User: The target is a phospholipase A2 domain-containing protein from Microvirga.

Target sequence: MFHGNWCGAGDADRASPIDALDRACRAHDLCYERHGRGACLCDKAILETTATLVKSPEVPEAVRSKAATVNSLFSAALCTETAKIPR

Starting nanobody, numbered sequentially along the chain: QVQLVESGGGLVQAGDSLTLSCAASGRTSSISLVGWFRQHPGKEREFVASIKRSSGSTYYADSVKGRFTISRDDVKNMVYLQMNSLKPEDTAVYYCAAFIIRRETPTGGFDVYWGQGTQVTVSS

Folding the sequences together gives this model.
């Protein structure tokens, strides 16, 4: 686990998120469950949310630096425009 | 599974240079990003530098920019952190981390694998 209950290794704990970054990770994990792993709409959403968190002065600096890490990670990732699973 | 082993830490003087190495083994083709993090005594791990596997693009924390350089050797599955102009404030345990997206098994959006850490001590 990288941060909180949802950012990183998904052991299916599903505990409440601890902060705004953890909420963004939860939304992304649930988005993958709904649309398939690697769905571009999911990756675009977490990229937008983490970019906002990095610029938010009310977010603690330690959380902002972790949000920057998550943003960098998904900006590096290739994604899939279609959620359909091949046979 | 990915295993990471850091090496190259030690005791040095302010102004010195040191190179950390991170050796990756296992399913290394799944790695999307490798990062260096550090943990000061009594603090949480903080980001230092990262490198994308696909493009080689790098990103640095402001506190190390211009002094530290992250690089890779894909043939050897190695990632390096060149640390120049070391300061006492750089004293920490340094960890490399491998980030993996789109694993075969559902584990959420990504996994992170950590090395054991290597101590860097910079005396004034």
């Amino acid at each position: 686990m990288f941060h909180g209950n949802w950012c990183g290794a998904g052991d299916a704990d599903r505990a409440s998120p601890i902060d705004a970054l953890d909420r963004a990770c939860r939304a992304h994990d649930l988005c993958y469950e709904r649309h398939g792993r690697g769905a571009c709409l999911c990756d675009k959403a977490i990229l937008e949310t983490t970019a906002t968190l990095v610029k938010s002065p009310e977010v603690p600096e330690a959380v902002r630096s972790k949000a920057a890490t998550v943003n960098s990670l998904f900006s590096a990732a290739l994604c899939t425009e279609t959620a359909k699973i091949p046979r | 599974q990915v295993q990471l082993v850091e090496s190259g830490g030690g005791l040095v003087q302010a102004g010195d240079s040191l190179t950390l190495s991170c050796a990756a083994s296992g399913r290394t083709s799944s790695i999307s990003l490798v990062g260096w993090f550090r943990q000061h005594p009594g603090k949480e791990r903080e980001f230092v530098a990262s490198i994308k596997r696909s493009s080689g693009s790098t990103y640095y924390a402001d506190s190390v920019k211009g002094r530290f350089t992250i690089s890779r050797d894909d043939v050897k599955n190695m990632v390096y952190l060149q640390m120049n102009s070391l300061k006492p404030e750089d004293t920490a345990v340094y960890y490399c981390a491998a980030f993996i997206i789109r694993r075969e098994t559902p584990t959420g959006g990504f996994d992170v694998y950590w090395g054991q850490g290597t101590q860097v001590t910079v005396s004034s």

Model: All structures and binding effects here are computed predictions, not measurements.

User: The first design carries S54N and R103L. In the binder, S54 in CDR2 grazes target A76, and the backbone of R103 in CDR3 hydrogen-bonds to target R37. How does the pair affect affinity?

Model: Predicted affinity increases, so this becomes the working design. N54 still grazes A76, while L103 has no lasting contact. Removing a positive charge near R37 may help, but neither edit is tested alone.

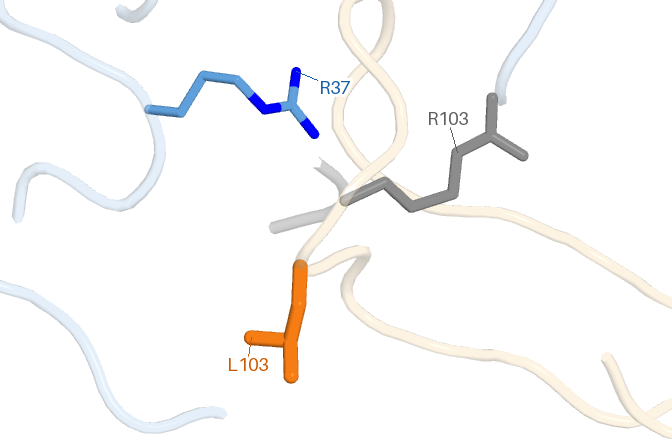
R103L beside target R37, with the old side chain gray, the new one orange and the target's residues blue. Here and below, any dashes link polar atoms that lie close in one sampled model; the text goes by what most predictions agree on, which may be fewer bonds.

User: Binder I100, in CDR3, has no stable contact with the target. What is the expected outcome of I100T?

Model: Probably improved binding, and the edit joins the working design. The smaller, more polar T100 makes no stable contact either, so the contacts don't explain the gain.

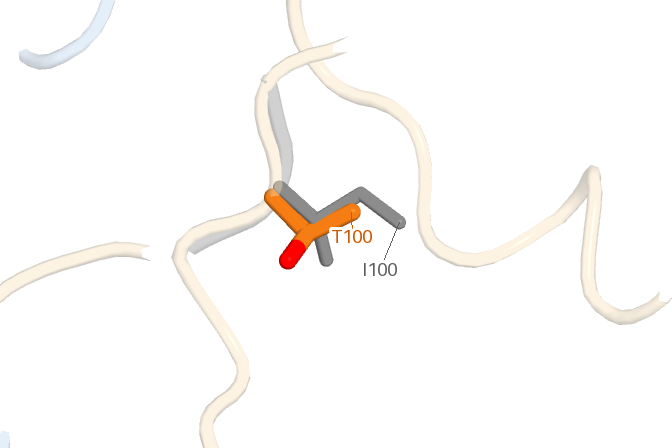
I100T, with no target residue near enough to draw.

User: Binder S32, in CDR1, brushes target L73 and A76. Is S32K predicted to improve on the working design?

Model: Yes, by a wide margin, and it is kept. K32 rests against L73, plausibly using the long hydrocarbon stem that serine lacks. CDR3 gains contacts too: R102 meets target A9, and the backbones of T107 and F110 hydrogen-bond to target R37 and G8, respectively. Some of the benefit may come from a better-seated loop.

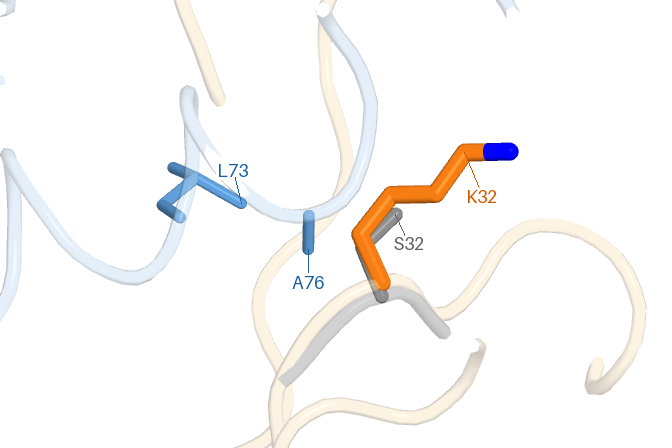
S32K with target L73 and A76.

User: In CDR3, L103 lightly touches target R37 and G38, and D111 grazes target A9. What do L103F and D111N together do to affinity?

Model: They reduce it in the prediction, so both are dropped. F103 only skims R37. N111 sits more closely against A9, but binder R102 loses its contact there, and the backbones of P106 and T107 let go of R37. Either edit could be unsettling the loop.

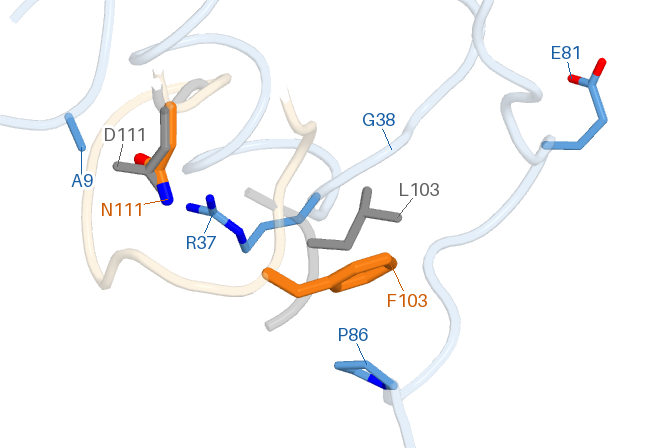
L103F and D111N with target A9, R37, G38, E81 and P86.

User: Y59 in CDR2 lies against target A68, and the backbone of G108 in CDR3 bonds to target R37. With Y59W and G108Y, would binding get stronger?

Model: No, it is predicted to weaken greatly, and neither edit stays. W59 still meets A68. Y108 spreads over target D29, Y32, E33 and R37, while binder T107 and V112 reach target G10 and M1. However, the backbone hydrogen bonds from 108 to R37, G109 to G8 and D29, and F110 to G8 disappear. The added packing seems a poor trade for them, though W59 may share the blame.

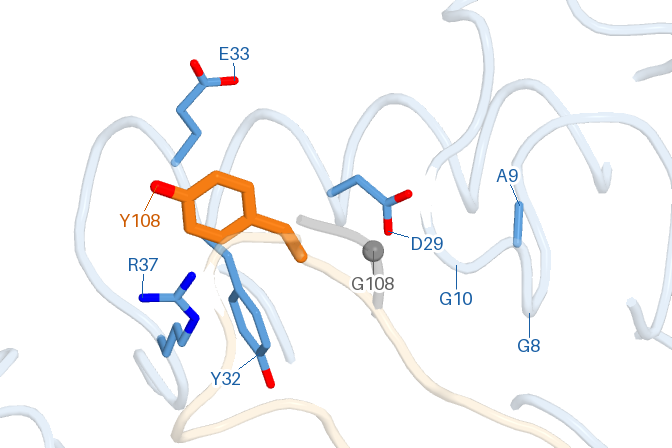
G108Y among target G8, A9, G10, D29, Y32, E33 and R37.

User: Binder K32 rests against target L73. Evaluate the effect of K32V.

Model: Predicted affinity decreases, so lysine stays. V32 also contacts L73, which suggests that a greasy contact alone is not enough. Lysine's reach, flexibility or charge may matter, but the contacts don't say which.

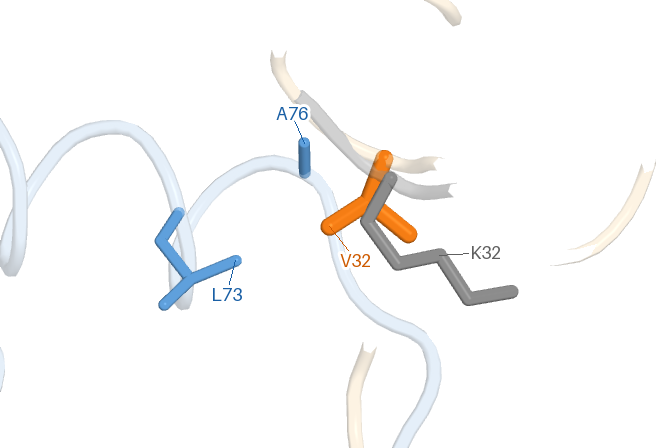
K32V with target L73 and A76.

User: In CDR3, T105 bonds to target R37 through its backbone, and D111 brushes target A9. What should I expect from T105G with D111H?

Model: Probably diminished binding, so the working design stands. G105 and H111 keep the same contacts, but binder R102 and G108 lose their backbone bonds to R37, and N54 loses a hydrogen bond that it makes to the backbone of target A76 in the working design. Glycine may loosen the loop, or histidine may shift it; the pair doesn't separate these possibilities.

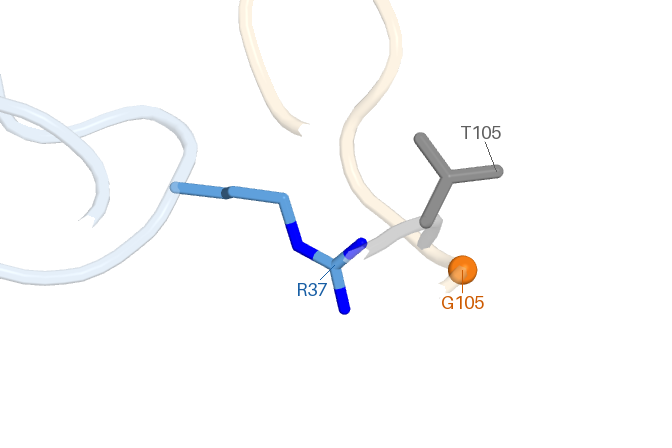
T105G beside target R37.

User: Back to binder G108 and its backbone bond to target R37. Is G108L a predicted improvement?

Model: No, a large step backward, and glycine stays. L108 presses against target D29 and E33, the R37 bond goes, and binder G109 and F110 lose their backbone pairing with target G8. Tyrosine here came with similar losses. Glycine can adopt backbone angles that other residues resist and takes up little room, so the loop probably needs it to lie close to the target.

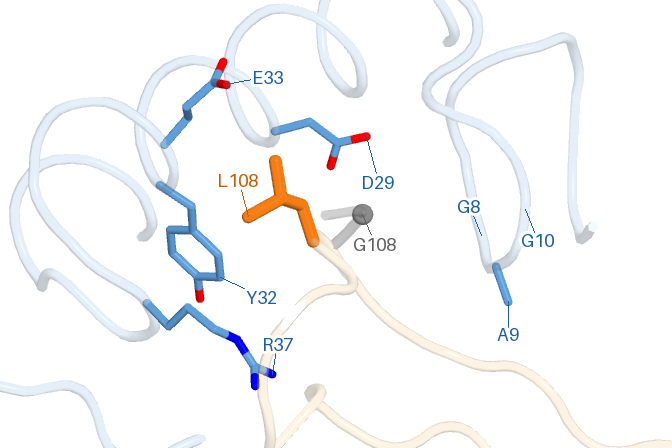
G108L among target G8, A9, G10, D29, Y32, E33 and R37.

User: R102 in CDR3 lies against target A9 and makes a backbone bond to target R37, whose positive charge is near its own. What does R102I do to affinity?

Model: It lowers the predicted affinity and is not kept. I102 retains both contacts and removes the like charge, yet binder P106 and T107 lose their bonds to R37, and G109 its bond to target G8. Arginine may support the loop's shape enough to outweigh any repulsion.

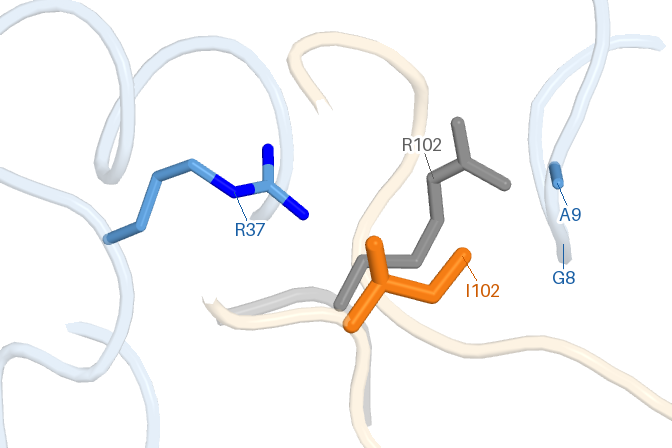
R102I with target G8, A9 and R37.

User: V112, late in CDR3, sits against target F2. If the binder carried V112L, would it bind more tightly?

Model: No, the model has it binding much more weakly, so valine stays. L112 still meets F2, and the backbone of binder L103 gains a bond to target R37. But hydrogen bonds from N54 to target A76, P106 to R37 and G109 to G8 are lost. The fit may be so snug that a longer side chain nudges the binder out of place.

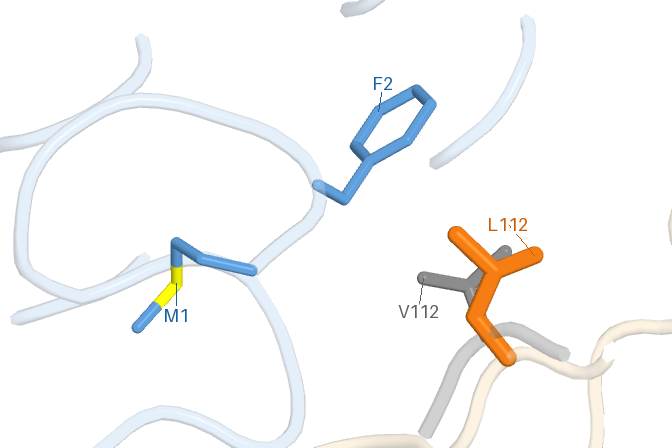
V112L with target M1 and F2.

User: F110 in CDR3 nestles among target F2, C7, G8, V70, L73 and F74, and pairs its backbone with G8 and A9. How does F110K affect affinity?

Model: Predicted affinity falls sharply, and the edit is discarded. No reliable bound arrangement emerges, so there are no new contacts to describe. Burying a charge in this largely hydrophobic pocket is probably costly.

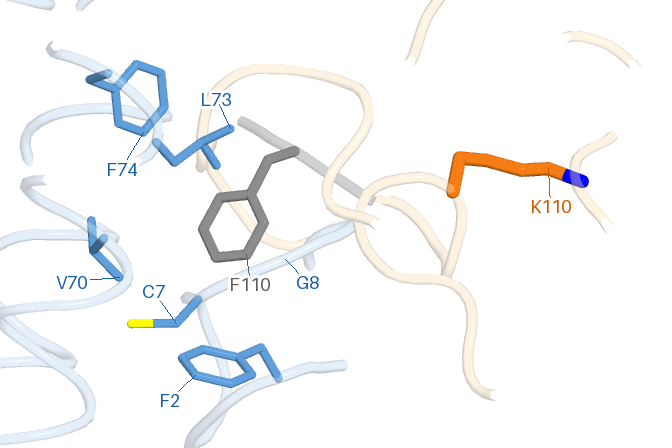
F110K laid onto the earlier design's pose, with target F2, C7, G8, V70, L73 and F74.

User: What is the expected outcome of F110H, replacing the phenylalanine in that same pocket?

Model: Probably much weaker binding, so F110 remains. Again the binder cannot be placed with confidence. Histidine is aromatic but smaller and polar, so together with lysine it suggests that the pocket needs a large, nonpolar side chain.

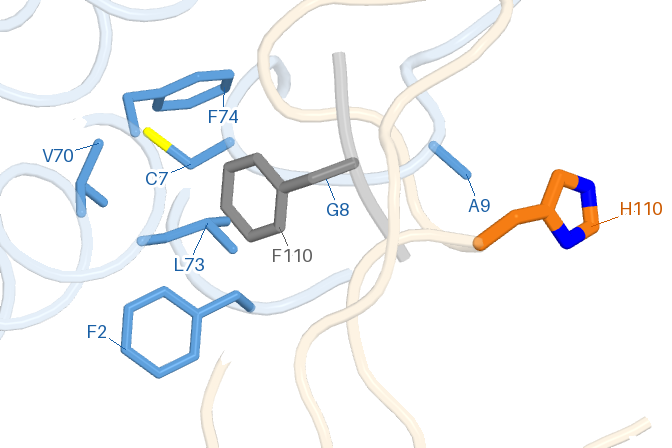
F110H laid onto the earlier design's pose, with target F2, C7, G8, A9, V70, L73 and F74.

User: Binder L33 in CDR1 contacts target S72 and L73, and S50 in CDR2 just reaches S72. Is L33Y with S50D predicted to beat the working design?

Model: No, it falls far behind and is set aside, with no trustworthy model of the complex. Tyrosine might crowd the target's helix, or aspartate might bury an unpaired charge, but the cause is unresolved.

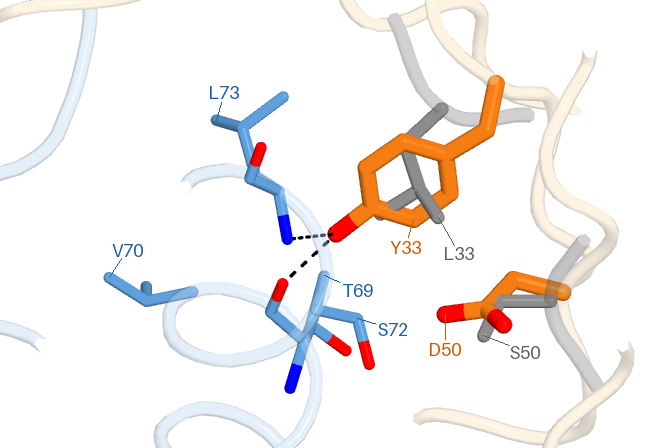
L33Y and S50D with target T69, V70, S72 and L73.

User: Binder R102 contacts target A9 and bonds to R37, while L103 grazes target R37 and G38. What do R102V and L103Q do to affinity?

Model: They reduce it greatly in the prediction, and both are dropped. V102 and Q103 merely brush R37. Binder T107 loses its bond to R37, and G109 and F110 their pairing with target G8. That fits a supporting role for R102, although Q103 may contribute to the loss.

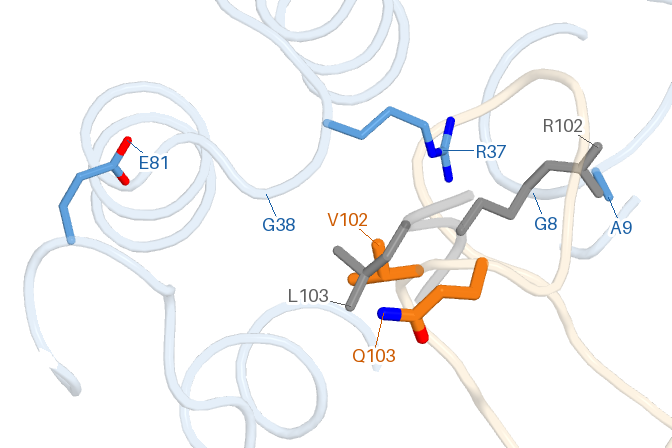
R102V and L103Q with target G8, A9, R37, G38 and E81.

User: Would R102N alone strengthen binding, given the arginine's contacts with target A9 and R37?

Model: No, binding is expected to weaken, so arginine stays. N102 keeps the backbone bond to R37 but leaves A9, and binder P106, T107 and G109 lose the same bonds as with isoleucine. Shorter side chains, whether polar or greasy, seem less able to hold this loop in position.

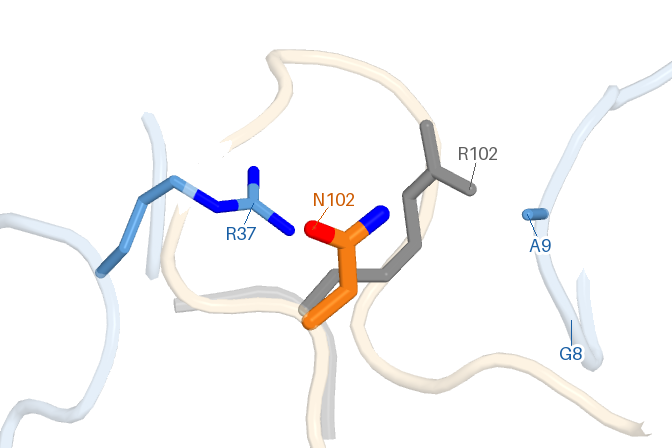
R102N with target G8, A9 and R37.

User: In CDR3, the backbone of P106 bonds to target R37, and that of G109 to target G8 and D29. Evaluate P106Y with G109D.

Model: Predicted affinity drops steeply, and neither is carried forward. Y106 only grazes R37. D109 gives up glycine's bonds and pushes against target H28 and F74, with its negative charge near D29. Binder E104 gains a backbone bond to R37, but R102 and T107 lose theirs, and F110 loses its bond to G8. Crowding, repulsion and the loss of proline's rigidity could each contribute.

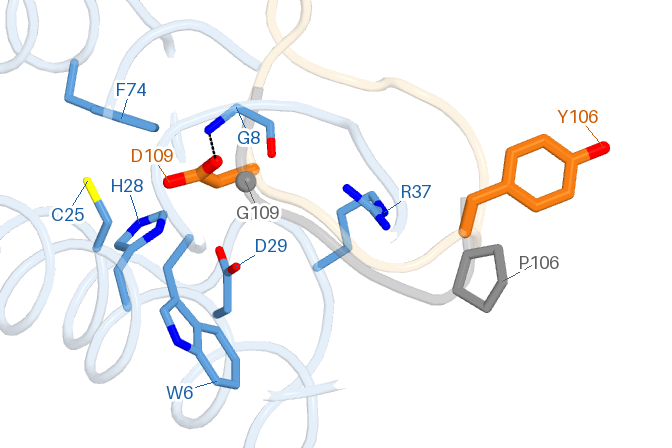
G109D and P106Y with target W6, G8, C25, H28, D29, R37 and F74.

User: Binder T105 makes a backbone bond to target R37. What is the expected outcome of T105E?

Model: Probably about the same binding, so the working design keeps threonine. E105 preserves that bond, while binder F110 loses its bond to target G8. No salt bridge to R37 appears, which suggests that this position works mainly through its backbone.

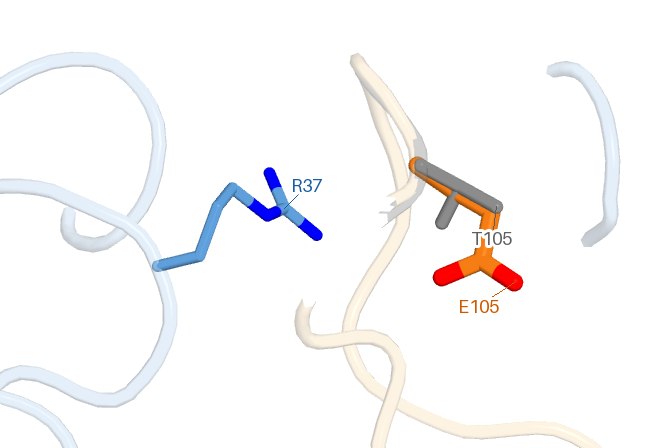
T105E beside target R37.

User: Which design is best overall, and what does this target want?

Model: The best carries S32K, S54N, I100T and R103L. It is predicted to bind far better than the start, with a confidently modelled interface.

Final sequence: QVQLVESGGGLVQAGDSLTLSCAASGRTSSIKLVGWFRQHPGKEREFVASIKRNSGSTYYADSVKGRFTISRDDVKNMVYLQMNSLKPEDTAVYYCAAFTIRLETPTGGFDVYWGQGTQVTVSS

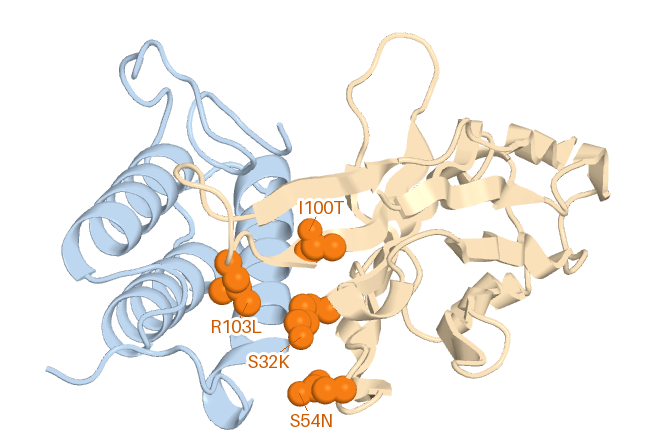
The final complex, with the target pale blue, the binder pale orange and the side chains that differ from the start as orange spheres.

The predictions favor a hydrophobic center. Binder F110 fills the pocket by target F2, V70, L73 and F74, flanked by F99 and I101. Binder F37, V112 and W114 cover target F2, with valine preferred to leucine at 112.

Along the target's helix, they favor a long lysine at binder position 32, beside L33, against L73. Binder K52 hydrogen-bonds to target S75 and N54 to A76, though neither is tested alone.

They also favor a CDR3 shaped for backbone hydrogen bonds: R102 and residues 105 to 108 hold target R37, while G109 and F110 pair with target G8 and A9. That argues for arginine at 102, glycine at 108 and, less certainly, P106 and G109. Position 105 tolerates glutamate.

The predictions disfavor polar or charged residues at 110, bulk at 108, shorter side chains at 102, and extra packing that comes at the cost of the loop's backbone bonds.